A nanobody against an HPt domain-containing protein from Bdellovibrionota

A tyrosine on one of the target's helices marked the site, with leucines and glycines nearby and charged side chains around them. The target was an HPt domain-containing protein from Bdellovibrionota, possibly a single domain of it, and the binder was a nanobody (VHH). All structures and outcomes here were computed, and none was measured in an experiment.

Target sequence: MLILIFTRSTPISSLKNIPEELLPLIPGYLENRSKELLELRSLVSSNDLEGIKKIGHKLAGNAGSYGLPELGAIGAKLEESVIMDNINSLLNEYESLLKNYQEDISKL

Starting nanobody: QVQLQESGGGLVQAGGSLRLSCVASGRIFPSNHWVWFRQAPGKERKFVAAIRRTTLIYAESVKGRFTISRDNAKNTVHLQMNSLKPEDTAVYYCHSVDFPDFTEYWGKGTQVTVSS

Predicted starting complex, target first:
């Protein structure tokens, strides 16, 4: 793709920790996290704490690598959570973070 | 299911060299991206190097010392690490992203320890 740097602004604050070298991978990473959010909501409906813990562990381990530490923090909390109302609140935060990241990505 | 396996880690004295390899055990598209990350104890995982088609990208802290390369015929990426320093001590993780579906693969990591 031809890159014309004519209106590129400084990194948006929610994305400022993303290594520039990884920016081309971020849209796909976020799409996969949206699919995982749907999976997590399904696991809540089936009361599958082990499945939630596994996804939380992966999220905690890899989101920081992409420069998304707030998402990693949600992963760590999901990994520790055993009460579904608390898990549902975390999934709402997860959804809000994804929406904000995707809005910020669209401005690049 | 594709699995990534790192090898070549170990203990080395400062100034020494190590060559890391990462092999995919299944089908990976030739257009994939390979990325190396590293994680020092108690720290976040950080970018080290990437290869995207023919473009080579390095973190500033490793430029001139590390070289990333790939062998598509063997589904392998390498990281040649020269002039190693104690601050290079970390678990090194291999990562691959296939296109166009962005399928992600992560290795389990290999320990690199650089003694002074």
């Amino acid at each position: 793709m031809l890159i014309l740097i004519f209106t590129r602004s400084t990194p948006i604050s929610s994305l400022k920790n993303i290594p520039e070298e990884l920016l081309p991978l971020i849209p796909g990473y976020l799409e996969n996290r949206s699919k995982e959010l749907l999976e997590l909501r399904s696991l809540v409906s089936s009361n599958d704490l082990e499945g939630i813990k596994k996804i939380g562990h992966k999220l905690a381990g890899n989101a920081g690598s992409y420069g998304l530490p707030e998402l990693g923090a949600i992963g760590a909390k999901l990994e520790e959570s055993v009460i579904m109302d608390n898990i549902n609140s975390l999934l709402n935060e997860y959804e809000s973070l994804l929406k904000n990241y995707q809005e910020d990505i669209s401005k690049l | 299911q594709v699995q990534l396996q790192e090898s070549g880690g170990g203990l080395v004295q400062a100034g020494g060299s190590l060559r890391l390899s990462c092999v995919a055990s299944g089908r990976i598209f030739p257009s994939n991206h390979w990325v190396w990350f590293r994680q020092a104890p108690g720290k976040e995982r950080k970018f080290v190097a990437a290869i995207r088609r023919t473009t080579l990208i390095y973190a500033e802290s490793v430029k001139g010392r590390f070289t990333i390369s790939r062998d598509n015929a063997k589904n392998t990426v390498h990281l040649q690490m020269n002039s190693l320093k104690p601050e290079d001590t970390a678990v090194y993780y291999c990562h691959s992203v296939d296109f166009p579906d962005f399928t992600e693969y992560w290795g389990k990591g290999t320990q690199v320890t650089v003694s002074s």

Numbering runs sequentially along each chain and follows no antibody scheme. In the starting model, the binder's His95, in CDR3, packed against that tyrosine, Tyr66, and hydrogen-bonded to it. The binder's framework residues Phe37, Arg45, Phe47 and Trp106 covered the target's Glu21, Leu22, Asn62, Ser65 and Tyr66. A script chose the edits, all on the binder, and each design was built on and compared with the best one so far, called the reference.

Design 1. The binder with F99Y and E104V, both in CDR3, was predicted to be a far weaker hit than the reference. Phe99 had only grazed the target's Leu25, but Glu104 had packed on its Tyr29, hydrogen-bonded to Asn32 and formed a salt bridge with Arg33. The variant could not be placed reliably on the target. Valine can make neither polar contact, so E104V was the likelier cause, though the edits were not separated here.

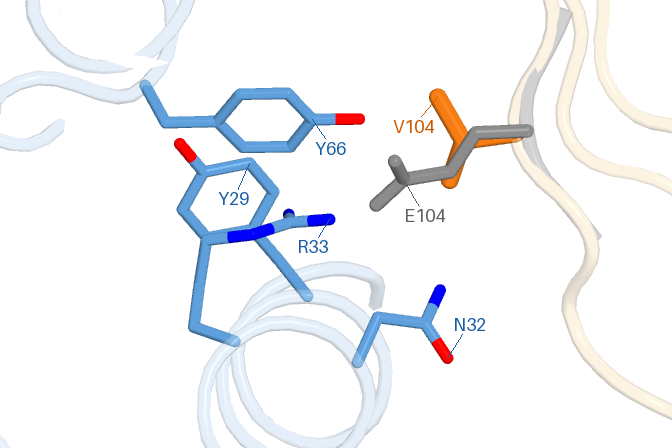
E104V with the variant laid onto the earlier pose, showing the old side chain in gray, the new one in orange and the target's Tyr29, Asn32, Arg33 and Tyr66 in blue. These views use one predicted model apiece and draw its polar contacts as dashes; a bond that most other predictions lack is treated as absent in the text.

Design 2. R52T and Y58W, in CDR2, made predicted binding about the same. Arg52 had held no steady contact, and threonine only brushed the target's Leu25. Tryptophan at 58 skimmed the target's Glu21, as tyrosine had. A few contacts elsewhere were traded, with the binder's Phe37 gaining Tyr66 as its Trp106 lost it. Both edited positions seemed peripheral in this pose, and the reference stayed.

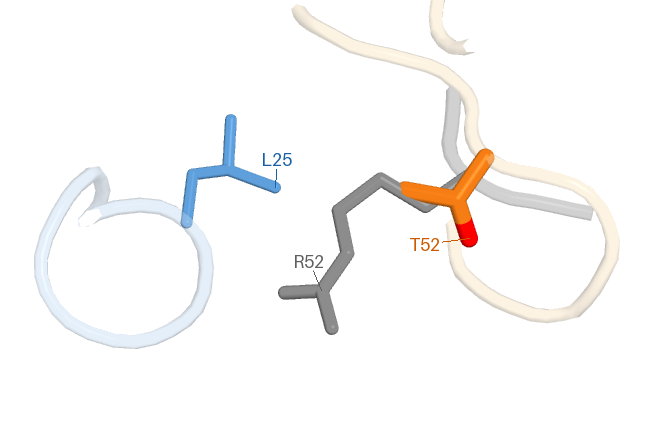
R52T beside the target's Leu25, with the old binder laid onto the new pose.

Design 3. Judged against the reference, E104H conferred greatly diminished binding in the prediction. No dependable pose remained, and this time the edit stood alone. Histidine can hydrogen-bond, but it lacks the negative charge that had paired Glu104 with the target's Arg33. Together with the valine variant, this suggested that the position needed a carboxylate.

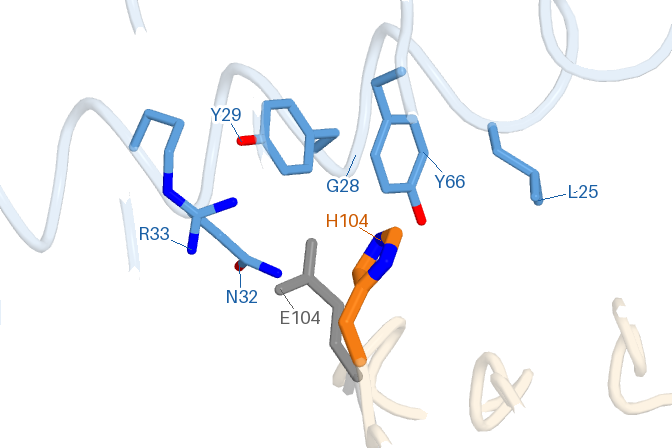
E104H near the target's Tyr29, Asn32 and Arg33, with the variant laid onto the earlier pose.

Design 4. For the variant with V35Q in CDR1 and I57V in CDR2, the predicted affinity declined steeply. Val35 had lain just within reach of the target's Leu22 and Leu25, and Ile57 had packed on its Glu21. The model found no convincing placement afterwards. A longer, polar glutamine may have fitted poorly beside two leucines, while valine shortened the side chain facing Glu21, but neither edit could be blamed alone.

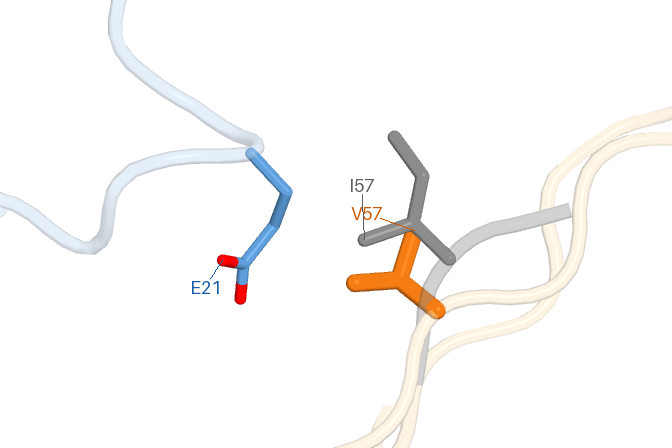
I57V beside the target's Glu21.

Design 5. R52K, in CDR2, gave essentially no change from the reference in modelled binding. Lysine kept the positive charge and came only lightly against the target's Pro24 and Leu25, where arginine had made no lasting contact. Like threonine before it, it apparently had little to lose or gain at this edge, and it was not kept.

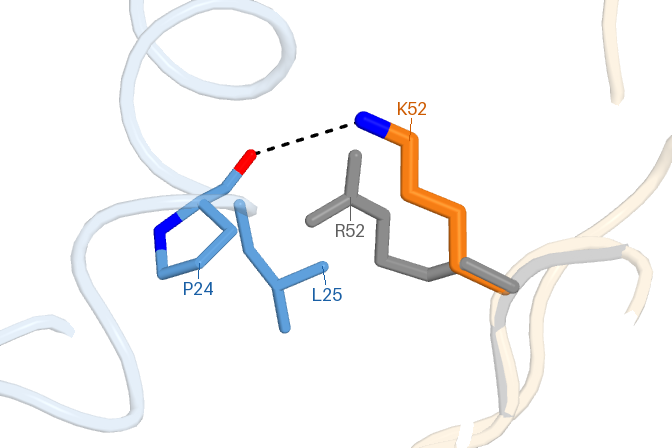
R52K near the target's Pro24 and Leu25, with the old binder laid onto the new pose.

Design 6. H95F, in CDR3, rendered the binder much less sticky toward the target in the model. His95 had both packed on the target's Tyr66 and hydrogen-bonded to it, and with phenylalanine the pose became uncertain. The new ring was slightly larger and had no nitrogen to offer. An aromatic surface alone therefore seemed insufficient, whether because of the missing bond or the tighter fit.

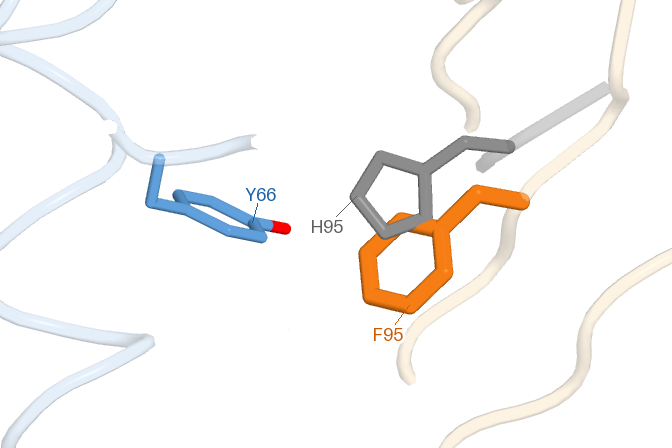
H95F beside the target's Tyr66.

Design 7. The binder with I57Y in CDR2 and F102G in CDR3 was a stronger predicted hit than the reference. Tyr57 packed on the target's Glu21, as isoleucine had. Gly102 gave up the phenylalanine's packing on the target's Gly28 but kept the backbone hydrogen bond to Asn32, which needs no side chain. The contacts did not explain the gain, although glycine may have let the loop settle more easily. Both edits entered the new reference.

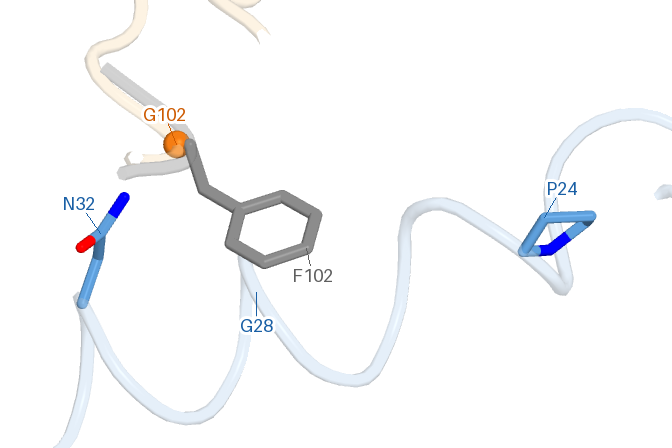
F102G near the target's Pro24, Gly28 and Asn32.

Design 8. V97F, in CDR3, made predicted binding stronger. Valine had scarcely reached the target's Tyr66, whereas phenylalanine packed on Leu25, Gly28, Tyr29 and Tyr66 together. A glycine leaves a hollow on a helix surface, and a flat, nonpolar ring seemed well suited to filling it beside two tyrosines. The binder's Arg52 also gained a hydrogen bond to the backbone of the target's Pro24, while Gly102 lost its bond to Asn32. This design became the reference.

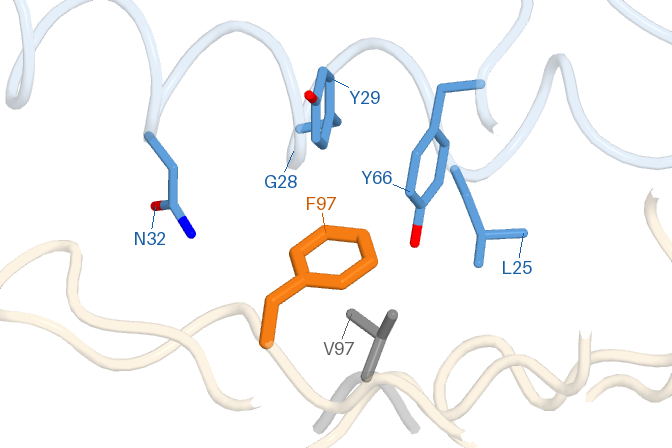
V97F among the target's Leu25, Gly28, Tyr29, Asn32 and Tyr66.

Design 9. Judged against the reference, Y58F in CDR2 with F97L in CDR3 conferred diminished binding in the model. Position 58 remained marginal to the target's Glu21, but Leu97 kept only Tyr29 of the ring's four partners. The binder's Arg52 lost its hold on the target's Pro24 and Leu25, and its Glu104 came close to the like-charged Glu36. Leucine probably covered the hollow too poorly, though Y58F could have contributed. Phe97 stayed.

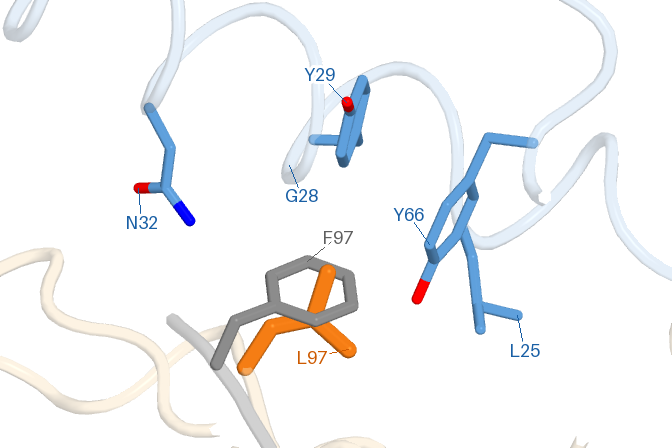
F97L among the target's Leu25, Gly28, Tyr29, Asn32 and Tyr66.

Design 10. For the variant with H33Q in CDR1 and H95W and G102Y in CDR3, the computed affinity fell sharply. His33 had been in slight contact with the target's Leu25, and Gly102 with its Asn32 and Lys35. His95 had done more, packing on the target's Tyr29 and Tyr66 and hydrogen-bonding to the latter. No trustworthy pose emerged. The phenylalanine result made the bulky Trp95 a suspect, but restoring a ring at 102 could also have crowded the loop.

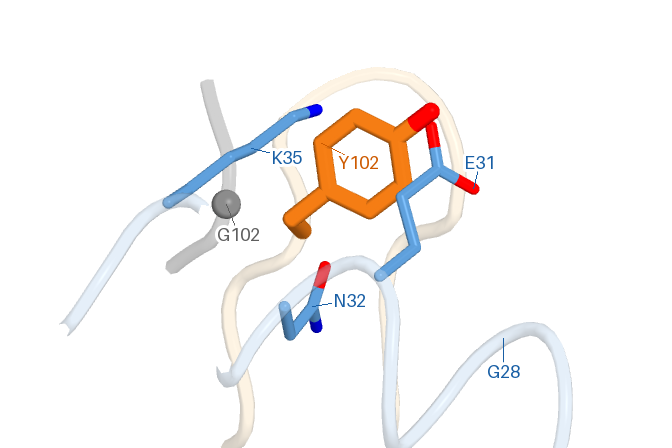
G102Y near the target's Gly28, Glu31, Asn32 and Lys35, with the variant laid onto the earlier pose.

Design 11. P100Y, in CDR3, was a predicted regression from the reference. Tyrosine kept the proline's backbone hydrogen bond to the target's Lys35, and its ring found no partner. Elsewhere, the binder's Arg52 lost its contacts with the target's Pro24 and Leu25, while its Glu60 gained a backbone hydrogen bond to Glu21. The edit may have shifted the binder's seating without adding useful packing, and it was dropped.

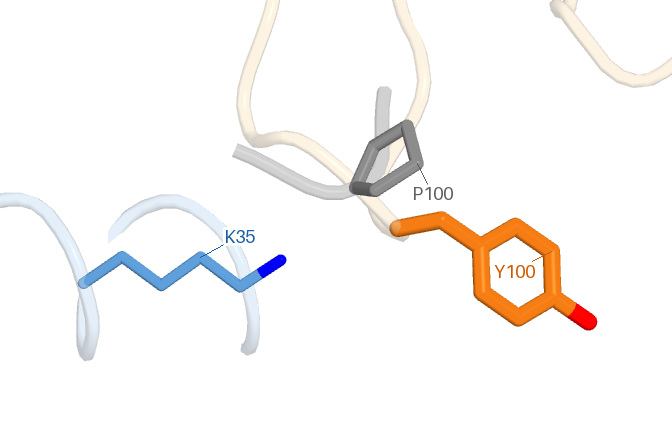
P100Y beside the target's Lys35.

Design 12. R52D in CDR2, with H95R and F97Y in CDR3, left the modelled binder far less sticky. The pose could no longer be assigned with confidence. Aspartate was a poor substitute for Arg52's hydrogen bond to the backbone of the target's Pro24 and its packing on Pro24 and Leu25. Arginine at 95 put a long, charged side chain where histidine had met the target's Tyr29 and Tyr66, and Tyr97 added a hydroxyl to a well-packed ring. Any of the three could have been responsible.

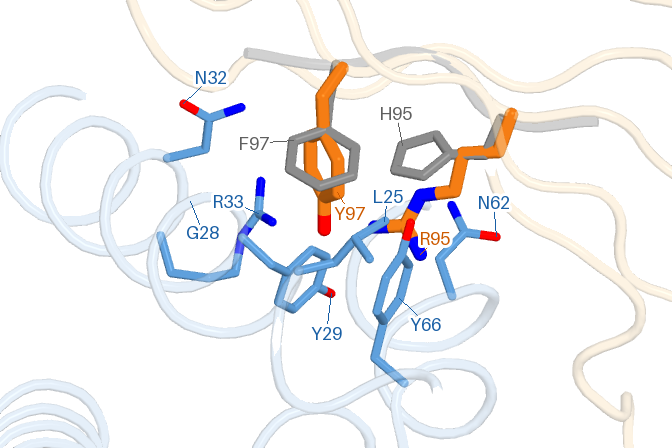
F97Y and H95R near the target's Leu25, Gly28, Tyr29, Arg33 and Tyr66, with the variant laid onto the earlier pose.

Design 13. The binder with F99S, in CDR3, was predicted to be a stronger hit than the reference. Phenylalanine had hardly met the target's Asn32 and Lys35, while serine packed on Gly28 and Glu31 and made a backbone hydrogen bond to Lys35. The binder's Thr103 gained a backbone hydrogen bond to Asn32 as Glu104 lost its own bond to that residue. Removing the ring probably let the loop lie closer to the helix. The edit was carried forward.

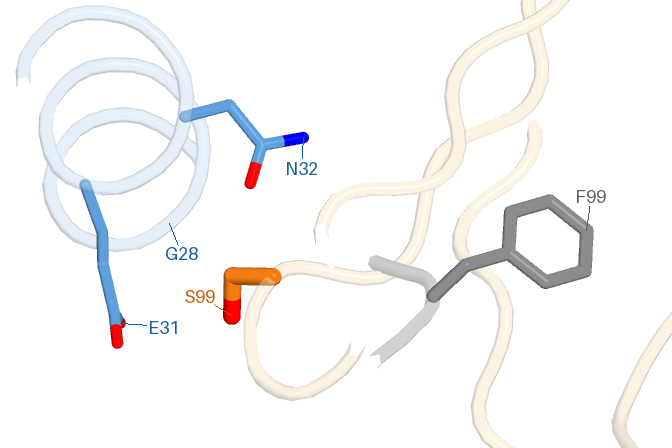
F99S near the target's Gly28, Glu31 and Asn32, with the old binder laid onto the new pose.

Design 14. H33A in CDR1, with D98N and P100K in CDR3, made binding stronger in the prediction. The edited positions kept their roles: Ala33 packed on the target's Leu25, Asn98 grazed Asn32, and Lys100 retained the backbone hydrogen bond to Lys35. The binder's Phe97 actually lost its packing on Leu25, so the contacts did not account for the gain. A more positive binder may have suited a face bearing Glu21, Glu31 and Glu36. All three edits joined the reference.

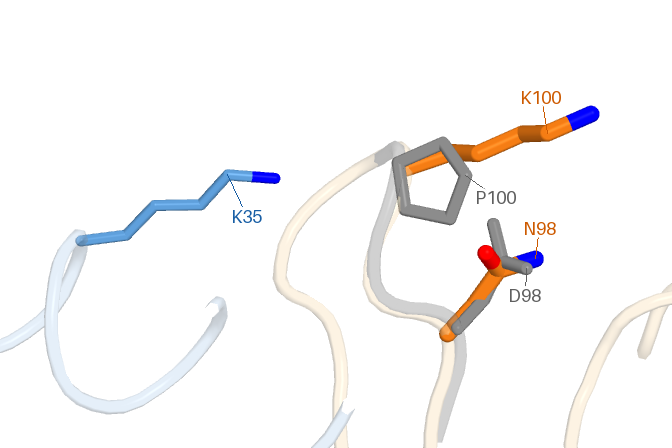
P100K and D98N near the target's Lys35.

Design 15. Judged against the reference, T55R in CDR2 with D101L in CDR3 conferred improved binding in the model. Position 55 had no steady contact before or after, and Leu101 only skirted the target's Lys35, as aspartate had. The binder's Tyr57 lost packing on the target's Leu25. Again no new contact explained the result, although both edits moved the net charge in the positive direction. The pair was kept.

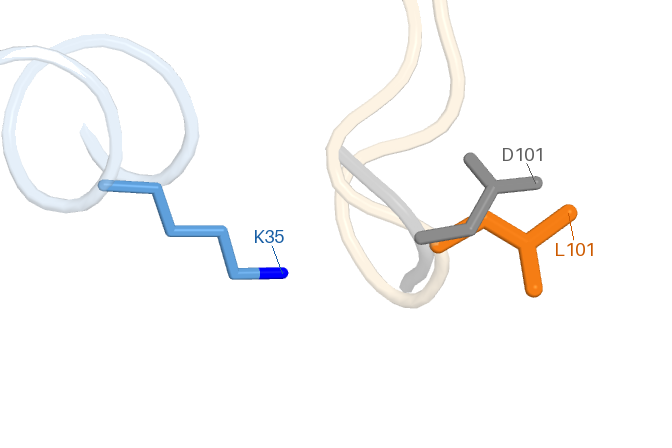
D101L beside the target's Lys35.

Design 16. For the variant with F97H and S99R, both in CDR3, the expected affinity declined greatly. His97 hydrogen-bonded to the target's Tyr66 but lost the phenylalanine's packing on Gly28, Tyr29 and Tyr66. Arg99 still packed on the target's Gly28 and Glu31 and added a salt bridge with Glu31, yet the backbone hydrogen bonds from binder positions 99 and 100 to Lys35 both disappeared. The new polar contacts apparently could not repay those losses, and neither edit was retained.

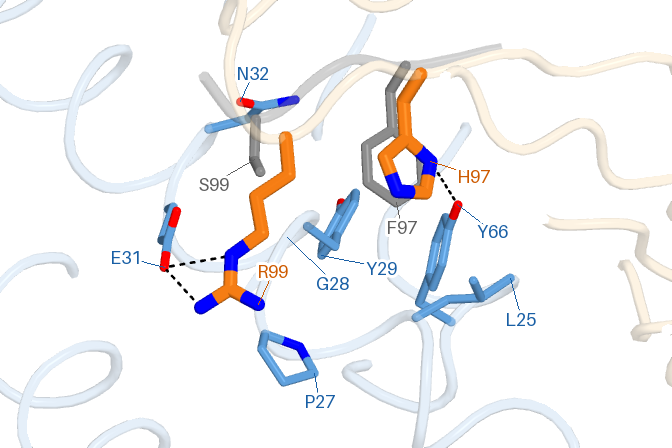
S99R and F97H near the target's Gly28, Tyr29, Glu31 and Tyr66.

Design 17. Y57F in CDR2 with S99K in CDR3 was a regression from the reference in predicted binding. Phe57 kept the tyrosine's packing on the target's Pro24 and added Leu25. Lys99 matched the serine's contacts with the target's Gly28, Glu31 and Lys35. The contacts gave no reason for the decline, which could have come from the missing hydroxyl or from a long side chain at 99. Added positive charge was evidently no guarantee of a gain.

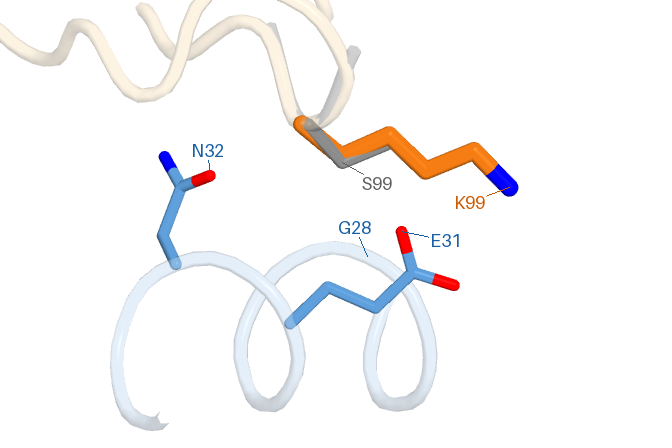
S99K near the target's Gly28, Glu31 and Asn32.

Design 18. S99G, in CDR3, left the modelled binder about as sticky as before. Glycine lost the serine's packing on the target's Gly28 and Glu31 but kept the backbone hydrogen bond to Lys35, and the binder's Phe97 regained Leu25. This suggested that the position's value lay mainly in being small and letting the backbone approach. The reference kept its serine.

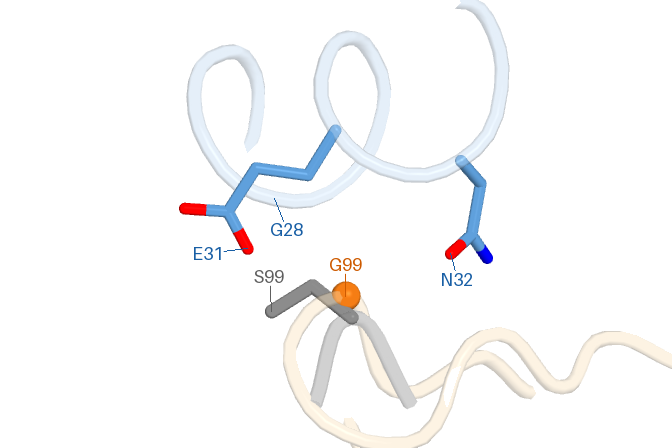
S99G near the target's Gly28, Glu31 and Asn32, where the serine was replaced.

The best overall was design 15, which carried H33A, T55R, I57Y, V97F, D98N, F99S, P100K, D101L and F102G. It was predicted to bind far better than the starting nanobody, with a confidently modelled interface.

Final nanobody: QVQLQESGGGLVQAGGSLRLSCVASGRIFPSNAWVWFRQAPGKERKFVAAIRRTRLYYAESVKGRFTISRDNAKNTVHLQMNSLKPEDTAVYYCHSFNSKLGTEYWGKGTQVTVSS

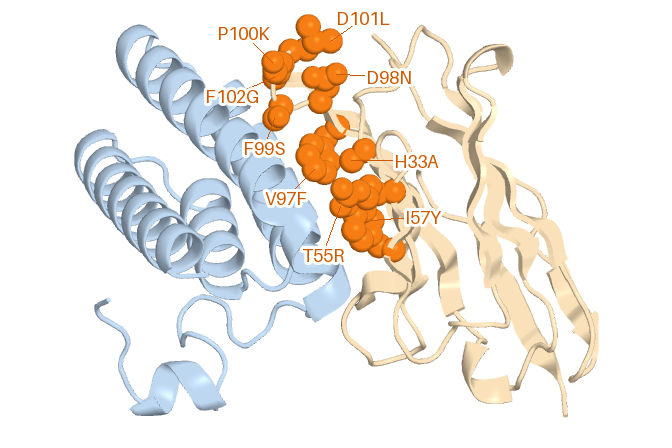
The whole final complex, with the target in pale blue, the binder in pale orange and the side chains that differ from the start as orange spheres.

The predictions favored a binder anchored by three CDR3 side chains. His95 supplied a compact ring that hydrogen-bonded to the target's Tyr66, Phe97 laid a nonpolar ring across Gly28, Tyr29 and Tyr66, and Glu104 paired its negative charge with Arg33. The unedited framework residues Phe37, Arg45, Phe47 and Trp106 covered the adjoining surface, from the target's Pro19, Glu21 and Leu22 to its Asn62, Ser65 and Tyr66. The binder's Ala33, Arg52 and Tyr57 rested on the target's Leu25 or Pro24.

Along the rest of CDR3, the models favored serine or glycine at 99, with backbone hydrogen bonds reaching the target's Asn32 and Lys35. Glycine at 102 and fewer acidic residues at the loop tip also accompanied gains, but only alongside other edits. The predictions argued against replacing His95 or Glu104, and against tyrosine at 100. Variants with leucine, histidine or tyrosine in place of Phe97, or with a long basic side chain at 99, also fared worse, though each carried other edits too.